Researcher: The target is large ribosomal subunit protein bL21 from a Peregrinibacteria bacterium, possibly just one domain of it. Its site consists of several strands and adjoining loops, and the binder is an antibody Fv.

Target sequence: MIEFAGLKFKEFIMYAIIEDGAHQYKIEKGEILCLESKDIEEGKKFEIKQVLLVMDDKKTEIGAPFVSYTVELKVLRHFRGDKLRIFKKKAKKRYERVQGHRQNYTEVEVLSIKASK

Starting design: VH: DVQLQESGPSLVKPSQTLSLTCSVTGDSLSFSLWSWIRKFPGNRLEYMGFVILEDFTQYNPSLKSRISITRDTSKNQYYLDLNSVTTEDTATYYCANINYGYWGQGTLVTVSA VL: DIVLTQSPATLSVTPGNSVSLSCRASQSVGSKLHWYQQKSHESPRLLIKYASTLQSGIPSRFSGSGSGTDFTLSINSVETEDFGMYFCQQSYNFPLTFGGGTKLEIK

The two are predicted to dock like this:
């Protein structure tokens, strides 16, 4: 039920817990978050269906394993995270040097959390 | 394989806190939502609540402020604390991952003076 | 809370016969109704998820049907290992709730 007459009824805030790889994230529509790297072009949309639960002000649904909801996301950018800091000691000299593999991330925006059927 | 095992006291006095541990072995990375469920005498089951992520919990309103579910990720353990117990809290307690339908063996806890 | 009412409370059957167990919800849960088996001194075992989806490793003689408020678990040609308690569970809304159970026993 939606009423629009200057006196506001707050819209539902729906949360989801998604599973992506070995990680879980609590998300809501409009949130910006970083996932492990996705091979998807910036500006493109994709979906996550591994949704463990959804929750709003009135309802929490828990999946077995997943609820029938789809999270639509938009790729904002790809970036590499902070480098591992590796300190090397060389003879009697010390110096700081950033080495090693940086983790690759994909920043996304949550566009929607909607029932799948 | 994933195995869940409850441990803790089998006898607790009224007004005390019932504290149980769920130990998870196997592929723990696949399991992030951990539940406590109890079965009363007469076979009535009650879902008590869950923990997921670091600290996201939800508890059955029937238990309100008496219940706390926490975890220690370094030990792969999940805990139930139920405060101010009465004889009506006598039940078999299970930990479970309800998303995948995995349950522990259950532990009977009797609350008696 | 969503109340799940199971019937009958006890069902006596000769092995080889087929049975149906009923679960009725106090409000619609869509298809978000699951079935468990629990034998004496064992943990619950998930049989059917989402009303009709057979869990991996469960014999095909088990099946589920229904949606909304009325659900049925069917066991075709009951085997001696099937005796025990059966209960339904809804995942439509928190708190999750269980039915009172149906005891399946040998006639």
């Amino acid at each position: 039920m939606i009423e629009f007459a200057g006196l506001k009824f707050k819209e539902f805030i729906m949360y989801a817990i998604i599973e992506d790889g070995a990680h879980q994230y609590k998300i809501e529509k409009g949130e910006i978050l970083c996932l492990e790297s996705k091979d998807i072009e910036e500006g493109k949309k994709f979906e996550i269906k591994q949704v463990l639960l959804v929750m709003d002000d009135k309802k929490t649904e828990i999946g077995a394993p997943f609820v029938s909801y789809t999270v639509e996301l938009k790729v904002l950018r790809h970036f590499r995270g902070d480098k591992l800091r590796i300190f090397k000691k060389k003879a009697k000299k010390r110096y700081e040097r950033v080495q090693g593999h940086r983790q690759n991330y994909t920043e996304v925006e949550v566009l929607s959390i909607k029932a799948s059927k | 394989d994933v195995q869940l095992q409850e441990s803790g006291p089998s006898l607790v006095k009224p007004s005390q806190t019932l504290s149980l541990t769920c130990s998870v072995t196997g592929d723990s990375l696949s399991f992030s939502l951990w539940s406590w469920i109890r079965k009363f005498p007469g076979n009535r089951l009650e879902y008590m609540g869950f923990v997921i992520l670091e600290d996201f919990t939800q508890y059955n309103p029937s238990l309100k402020s008496r219940i706390s579910i926490t975890r220690d990720t370094s030990k792969n353990q999940y805990y139930l604390d139920l405060n101010s117990v009465t004889t009506e809290d006598t039940a078999t307690y299970y930990c479970a991952n309800i998303n995948y339908g995995y349950w522990g063996q259950g532990t009977l806890v009797t609350v008696s003076a | 809370d969503i109340v799940l009412t199971q019937s009958p409370a006890t069902l006596s059957v000769t092995p080889g016969n087929s049975v149906s167990l009923s679960c009725r919800a106090s409000q619609s849960v869509g298809s978000k109704l699951h079935w468990y088996q629990q034998k004496s001194h064992e943990s619950p075992r998930l049989l059917i998820k989402y009303a009709s989806t057979l869990q991996s490793g469960i014999p095909s003689r088990f099946s589920g049907s229904g949606s909304g408020t009325d659900f049925t678990l069917s066991i075709n040609s009951v085997e001696t290992e099937d005796f025990g308690m059966y209960f339904c569970q809804q995942s439509y809304n928190f708190p999750l709730t269980f039915g009172g159970g149906t005891k399946l026993e040998i006639k």

Modeller: Every structure and binding outcome discussed here is computed, and none is measured. Residues are numbered sequentially along each chain, with no antibody numbering scheme. Binder residues are marked heavy or light.

Researcher: What does light K32S, in CDR-L1, do to the starting design?

Modeller: It ranks better and becomes the running best. The lysine lies against target Glu61 and forms a salt bridge with it, whereas serine makes a hydrogen bond to the same glutamate. Elsewhere, light Tyr92 gains a hydrogen bond to target Lys59, and heavy Asn99 loses one to the backbone of target Leu52. A short polar side chain may satisfy the glutamate without the cost of immobilizing a flexible lysine.

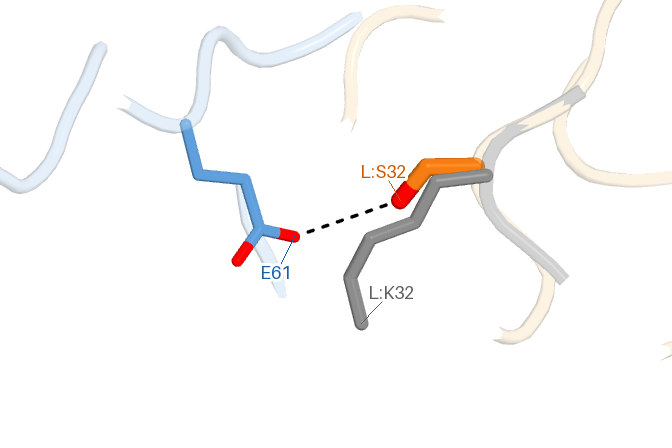
Light K32S beside target Glu61, with the old side chain gray, the new one orange and the target blue. Each close-up shows one of several predicted models, with close polar atoms joined by dashes; the description keeps to bonds found in a majority of the models.

Researcher: With that serine kept, what about light Y92W in CDR-L3?

Modeller: The variant ranks about the same, so tyrosine stays. Tyrosine touches and hydrogen-bonds to target Lys59, while tryptophan leans on target Glu61 instead. One contact seems to make up for the other.

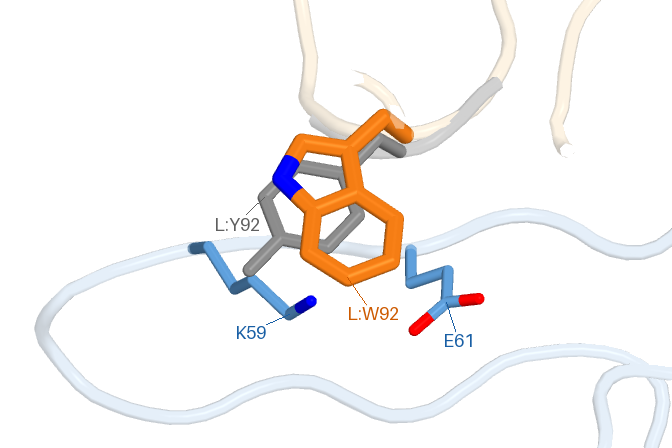
Light Y92W with target Lys59 and Glu61.

Researcher: And heavy L33F, in CDR-H1?

Modeller: Predicted binding is essentially unchanged, and leucine remains. Both side chains sit against target Leu53 and Ile62. This hydrophobic patch appears to accept a ring without rewarding the extra bulk.

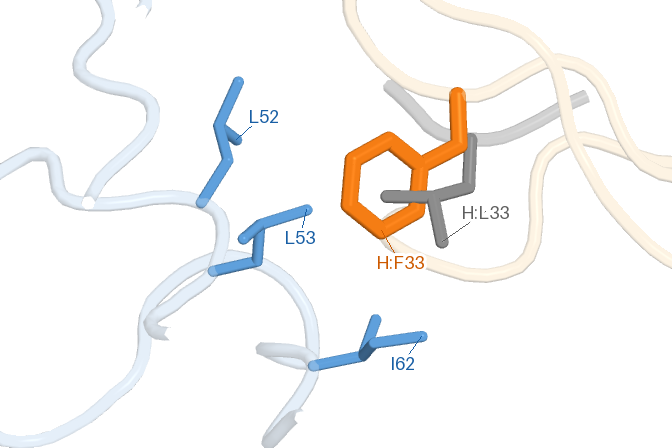
Heavy L33F near target Leu52, Leu53 and Ile62.

Researcher: How does light N93W fare in CDR-L3?

Modeller: It ranks level with the running best and is not kept. Tryptophan retains asparagine's contact with target Lys59 but gives up its hydrogen bond to the backbone of target Thr60. Neighbouring light Tyr92 shifts its packing from target Lys59 to Glu61, with no evident net benefit.

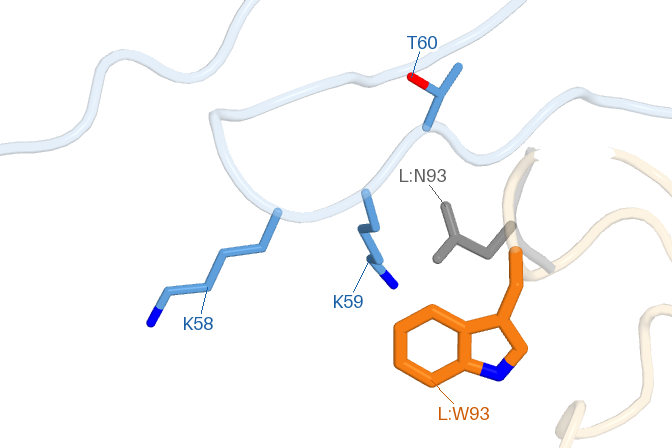
Light N93W alongside target Lys58, Lys59 and Thr60.

Researcher: What about light F94Y, one position along?

Modeller: That variant is predicted to bind worse, so phenylalanine stays. The main-chain hydrogen bond with target Thr60 survives, but the ring no longer rests on that threonine. Light Tyr92 also loses its hydrogen bond to target Lys59. The added hydroxyl may be hard to accommodate where the plain ring fits.

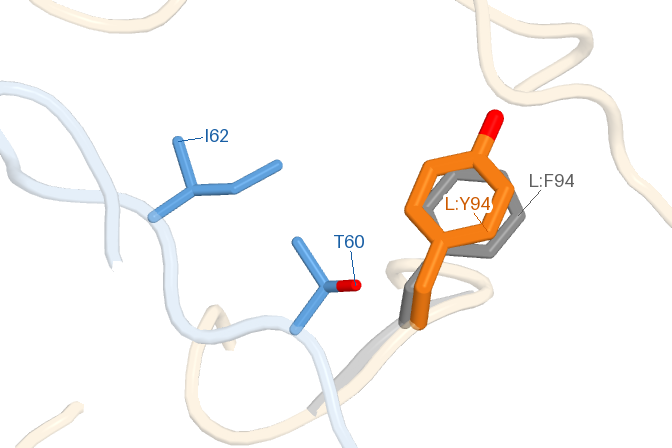
Light F94Y with target Thr60 and Ile62.

Researcher: What happens with heavy L33F + heavy Y100W + light S91D?

Modeller: It ranks far worse and is dropped. In the running best, heavy Leu33 meets target Leu53 and Ile62, heavy Tyr100 in CDR-H3 covers target Pro65, and light Ser91 in CDR-L3 hydrogen-bonds to the backbone of target Ile62. The variant cannot be placed reliably on the target, so its contacts are unknown. Heavy L33F is tolerated alone, which points to the other substitutions or the combination. Burying an aspartate beside the target backbone could be costly, but nothing isolates that effect.

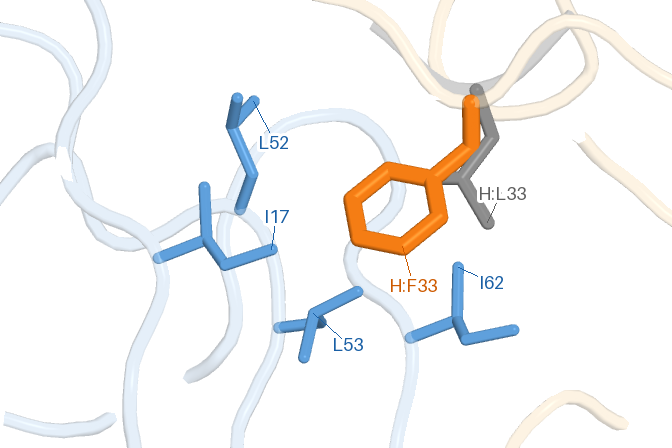
Heavy L33F, with the variant laid onto the earlier pose, near target Ile17, Leu52, Leu53 and Ile62.

Researcher: And heavy I52P + heavy Y100F + light Y50T?

Modeller: This is predicted to bind far worse, leaving the running best as it is. In CDR-H2, proline loses isoleucine's contact with target Ile17. In CDR-L2, threonine only grazes target Ala64, where tyrosine packs and hydrogen-bonds to the backbone of target Ala64 and Phe66. The new phenylalanine keeps target Pro65 and adds Leu52, and heavy Asp55 gains a salt bridge to target Lys26. The losses plausibly outweigh such gains, though no single substitution can be blamed.

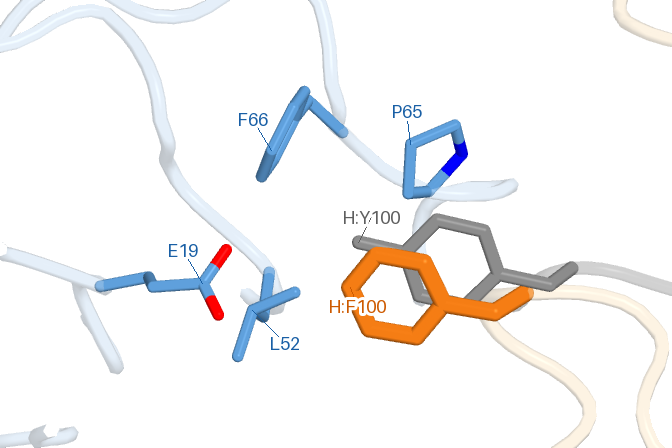
Heavy Y100F among target Glu19, Leu52, Pro65 and Phe66.

Researcher: How about heavy F56P + heavy Y100F + light Y50F?

Modeller: It also ranks far worse and is discarded. No dependable bound arrangement emerges, so only the old contacts offer clues. Proline removes the CDR-H2 ring that lies against target Lys26 and Met55, and may distort that loop. Both tyrosines lose their hydroxyls, including the one light Tyr50 can offer to the target backbone. These effects cannot be separated.

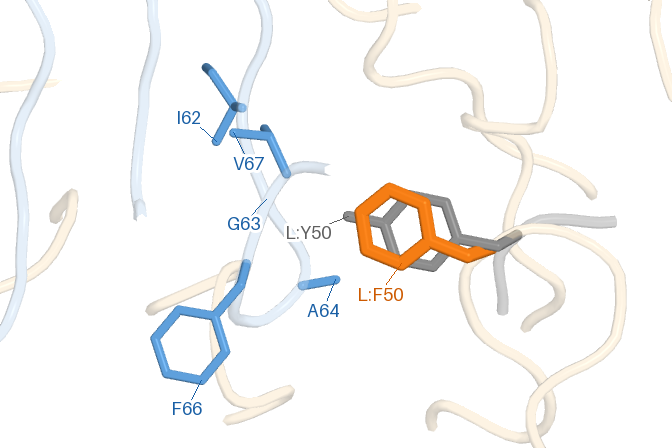
Light Y50F beside target Ile62, Gly63, Ala64, Phe66 and Val67.

Researcher: What does heavy Q58M do in CDR-H2?

Modeller: It is predicted to bind better and joins light K32S in the running best. Glutamine both touches and hydrogen-bonds to target Thr60, while methionine keeps only the packing. Some other contacts go too, including heavy Phe50 with target Ile62, so the contacts do not explain the gain. Methionine may simply be easier to remove from water than an amide.

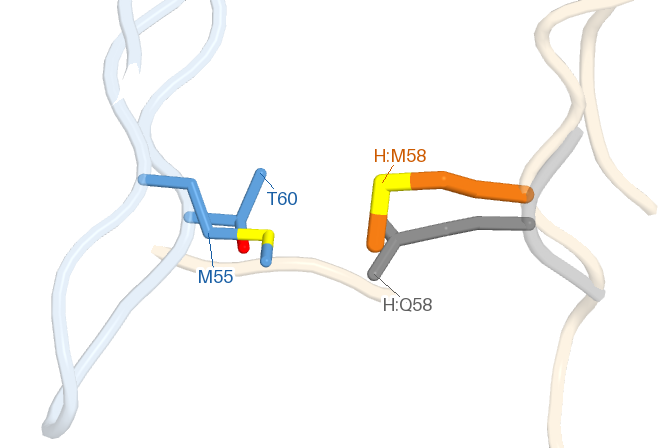
Heavy Q58M with target Met55 and Thr60.

Researcher: On that background, what about light N93D?

Modeller: The ranking hardly moves, and the variant is not adopted. Like asparagine, aspartate lies against target Lys59 and hydrogen-bonds to the backbone of target Thr60. No salt bridge appears despite the nearby lysine.

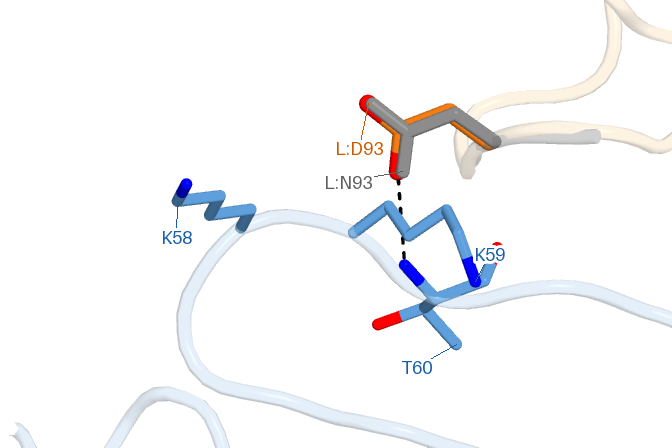
Light N93D near target Lys58, Lys59 and Thr60.

Researcher: And heavy Y100R?

Modeller: It ranks about the same, so the running best stands. Arginine rests on target Pro65 as tyrosine does, suggesting that this contact needs no aromatic ring. Next door, heavy Asn99 loses its hydrogen bond to that proline's backbone.

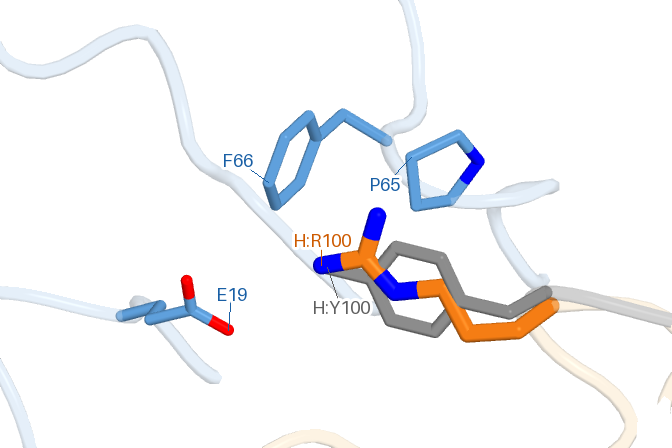
Heavy Y100R with target Glu19, Pro65 and Phe66.

Researcher: What comes of heavy W34S + heavy Y100R + light N93D?

Modeller: Together they rank better, and all three are carried forward. Heavy Arg100 now forms a salt bridge with target Glu19 while staying on Pro65. Light Asp93 keeps asparagine's contacts, and heavy Ser30 loses a backbone hydrogen bond to target Gln24. Heavy position 34, in CDR-H1, has no lasting target contact before or after. Since the other two substitutions are neutral singly, removing the tryptophan may let the loops settle differently, but heavy W34S is never tested alone.

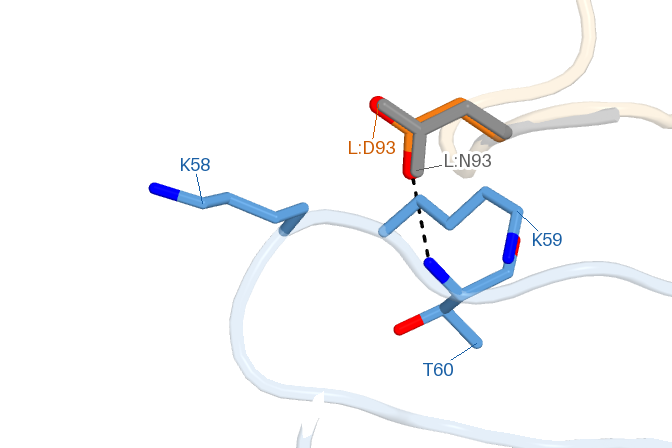
Light N93D in the combined variant, beside target Lys58, Lys59 and Thr60.

Researcher: How does heavy F50I, in CDR-H2, compare?

Modeller: It is predicted to bind far worse, and phenylalanine is retained. The ring reaches target Leu53, whereas isoleucine makes no consistent contact. Its neighbours rearrange too: heavy Leu33 trades target Ile62 for Leu52, and heavy Phe56 trades target Tyr15 for Met55. Being hydrophobic is apparently not enough here, and the ring's reach and shape probably matter.

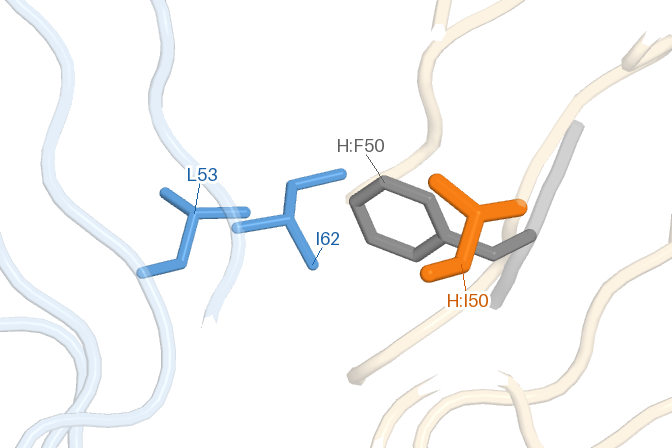
Heavy F50I with target Leu53 and Ile62.

Researcher: What about heavy N99S in CDR-H3?

Modeller: There is no clear change in rank, so asparagine stays. Serine keeps the hydrogen bond to the backbone of target Gly63 but loses both the bond and the packing with target Pro65. Heavy Leu33 also slips off target Ile62. A small polar residue that reaches the glycine may suffice.

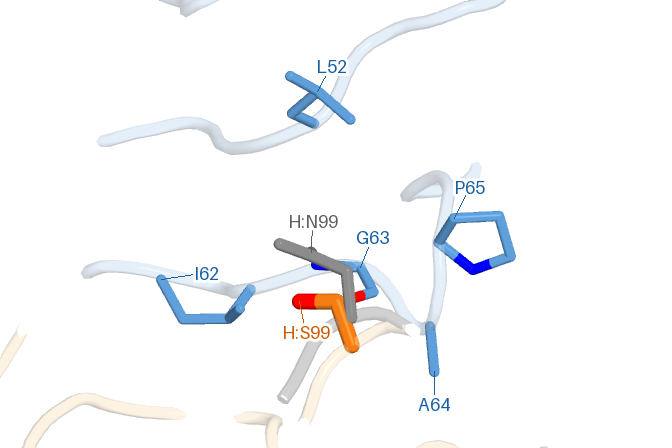
Heavy N99S among target Leu52, Ile62, Gly63, Ala64 and Pro65.

Researcher: And heavy L29F in CDR-H1?

Modeller: It ranks on a par with the running best and is set aside. Leucine only brushes target Glu19 and Gln24, and phenylalanine finds no stable partner, so the position seems peripheral. Heavy Asn99 loses its hydrogen bond to target Pro65 without apparent cost.

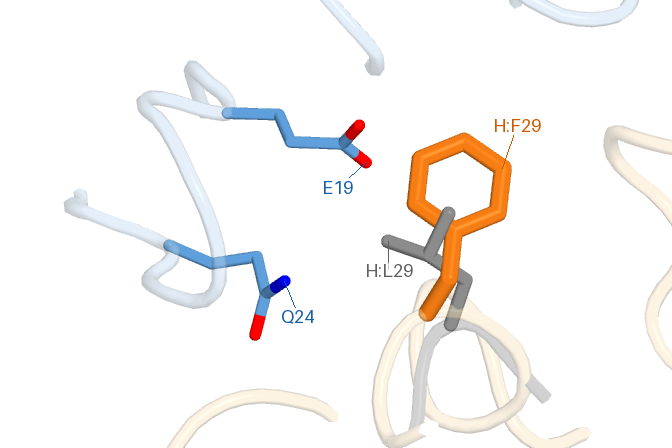
Heavy L29F near target Glu19 and Gln24.

Researcher: What does heavy M58E do?

Modeller: The variant ranks worse, so methionine remains. Glutamate leaves target Thr60 and lies against target Met55 instead. A charge beside that nonpolar side chain is probably unfavorable, which fits methionine also outranking polar glutamine here.

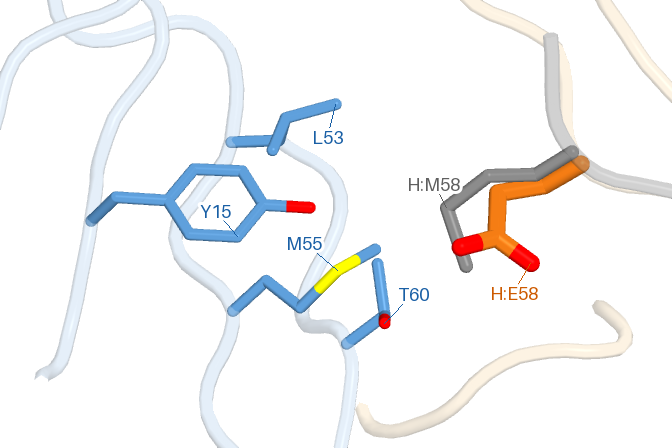
Heavy M58E with target Tyr15, Leu53, Met55 and Thr60.

Researcher: How about heavy L33G?

Modeller: It is predicted to bind worse and is not kept. Glycine has no side chain to replace leucine against target Ile62, although heavy Phe50 picks up that residue and heavy Phe31 gains a backbone hydrogen bond to target Gln24. The same leucine contact disappears harmlessly with heavy N99S, so a cavity or a looser loop is the likelier cause. That would also fit phenylalanine being tolerated here.

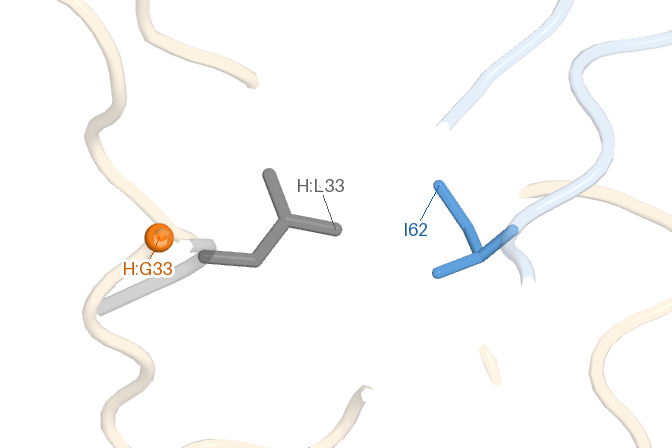
Heavy L33G beside target Ile62.

Researcher: And heavy S32G + heavy L53Y?

Modeller: The pair ranks better and becomes the running best. In CDR-H2, leucine touches target Gln24 and Lys26, while tyrosine spreads across target His23, Gln24 and Tyr25 and adds a backbone hydrogen bond to that glutamine. In CDR-H1, glycine skims target Glu19, Gln24 and Leu52 much as serine does. Heavy Leu33 also gains target Ile17, Leu52 and Leu53. The broader ring and smaller residue may allow closer seating, but neither can take the credit alone.

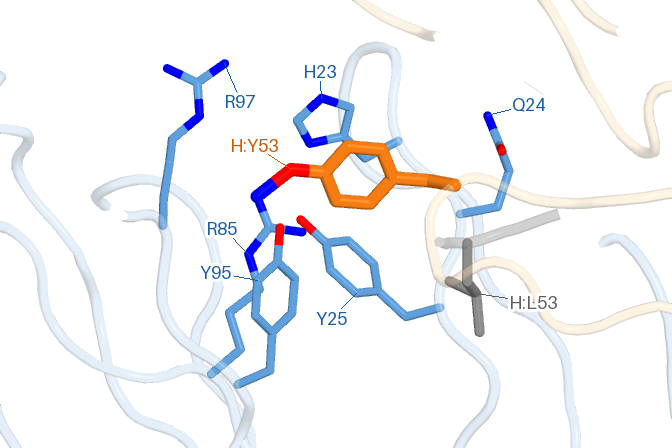
Heavy L53Y, with the old binder laid onto the new pose, near target His23, Gln24, Tyr25, Arg85, Tyr95 and Arg97.

Researcher: Which design is best overall?

Modeller: That one, which ranks far better than the start and has a confidently predicted interface. It carries heavy S32G + W34S + L53Y + Q58M + Y100R and light K32S + N93D.

Final design: VH: DVQLQESGPSLVKPSQTLSLTCSVTGDSLSFGLSSWIRKFPGNRLEYMGFVIYEDFTMYNPSLKSRISITRDTSKNQYYLDLNSVTTEDTATYYCANINRGYWGQGTLVTVSA VL: DIVLTQSPATLSVTPGNSVSLSCRASQSVGSSLHWYQQKSHESPRLLIKYASTLQSGIPSRFSGSGSGTDFTLSINSVETEDFGMYFCQQSYDFPLTFGGGTKLEIK

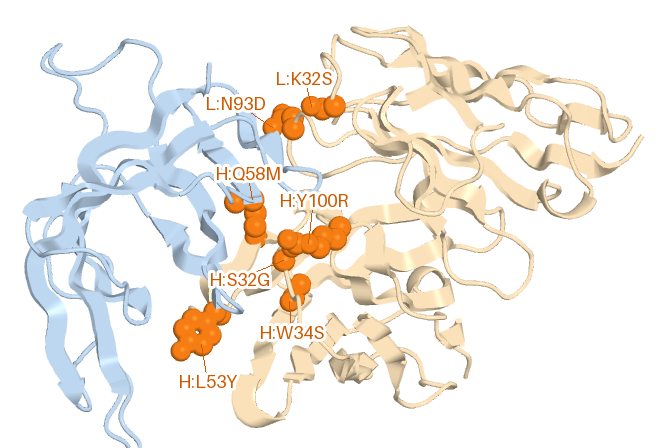
The whole final complex, with the target pale blue, the binder pale orange and side chains that differ from the start as orange spheres.

Researcher: What does this target want from a binder?

Modeller: The predictions favor hydrophobic cover over target Ile17, Leu52, Leu53 and Ile62, with an aromatic ring at heavy 50 and a sizeable nonpolar side chain at heavy 33. Heavy Ile52 and Phe56 extend that cover, and methionine at heavy 58 suits target Thr60. Heavy Tyr53, paired with heavy Gly32, is favored along target His23 to Tyr25.

Around this patch, the modelled interface relies on hydrogen bonds to the target backbone from Thr60 to Phe66, supplied by light Tyr50, Ser91, Asp93 and Phe94 and a small polar residue at heavy 99. Serine at light 32 is preferred to lysine beside target Glu61. Heavy Arg100 reaches target Glu19, though a gain appears only alongside heavy Ser34 and light Asp93.

The predictions disfavor isoleucine at heavy 50, glycine at heavy 33, glutamate at heavy 58 and tyrosine at light 94. Prolines in CDR-H2, replacements of light Tyr50, aspartate at light 91 and other aromatics at heavy 100 also call for caution, although the evidence against them comes only from combined substitutions.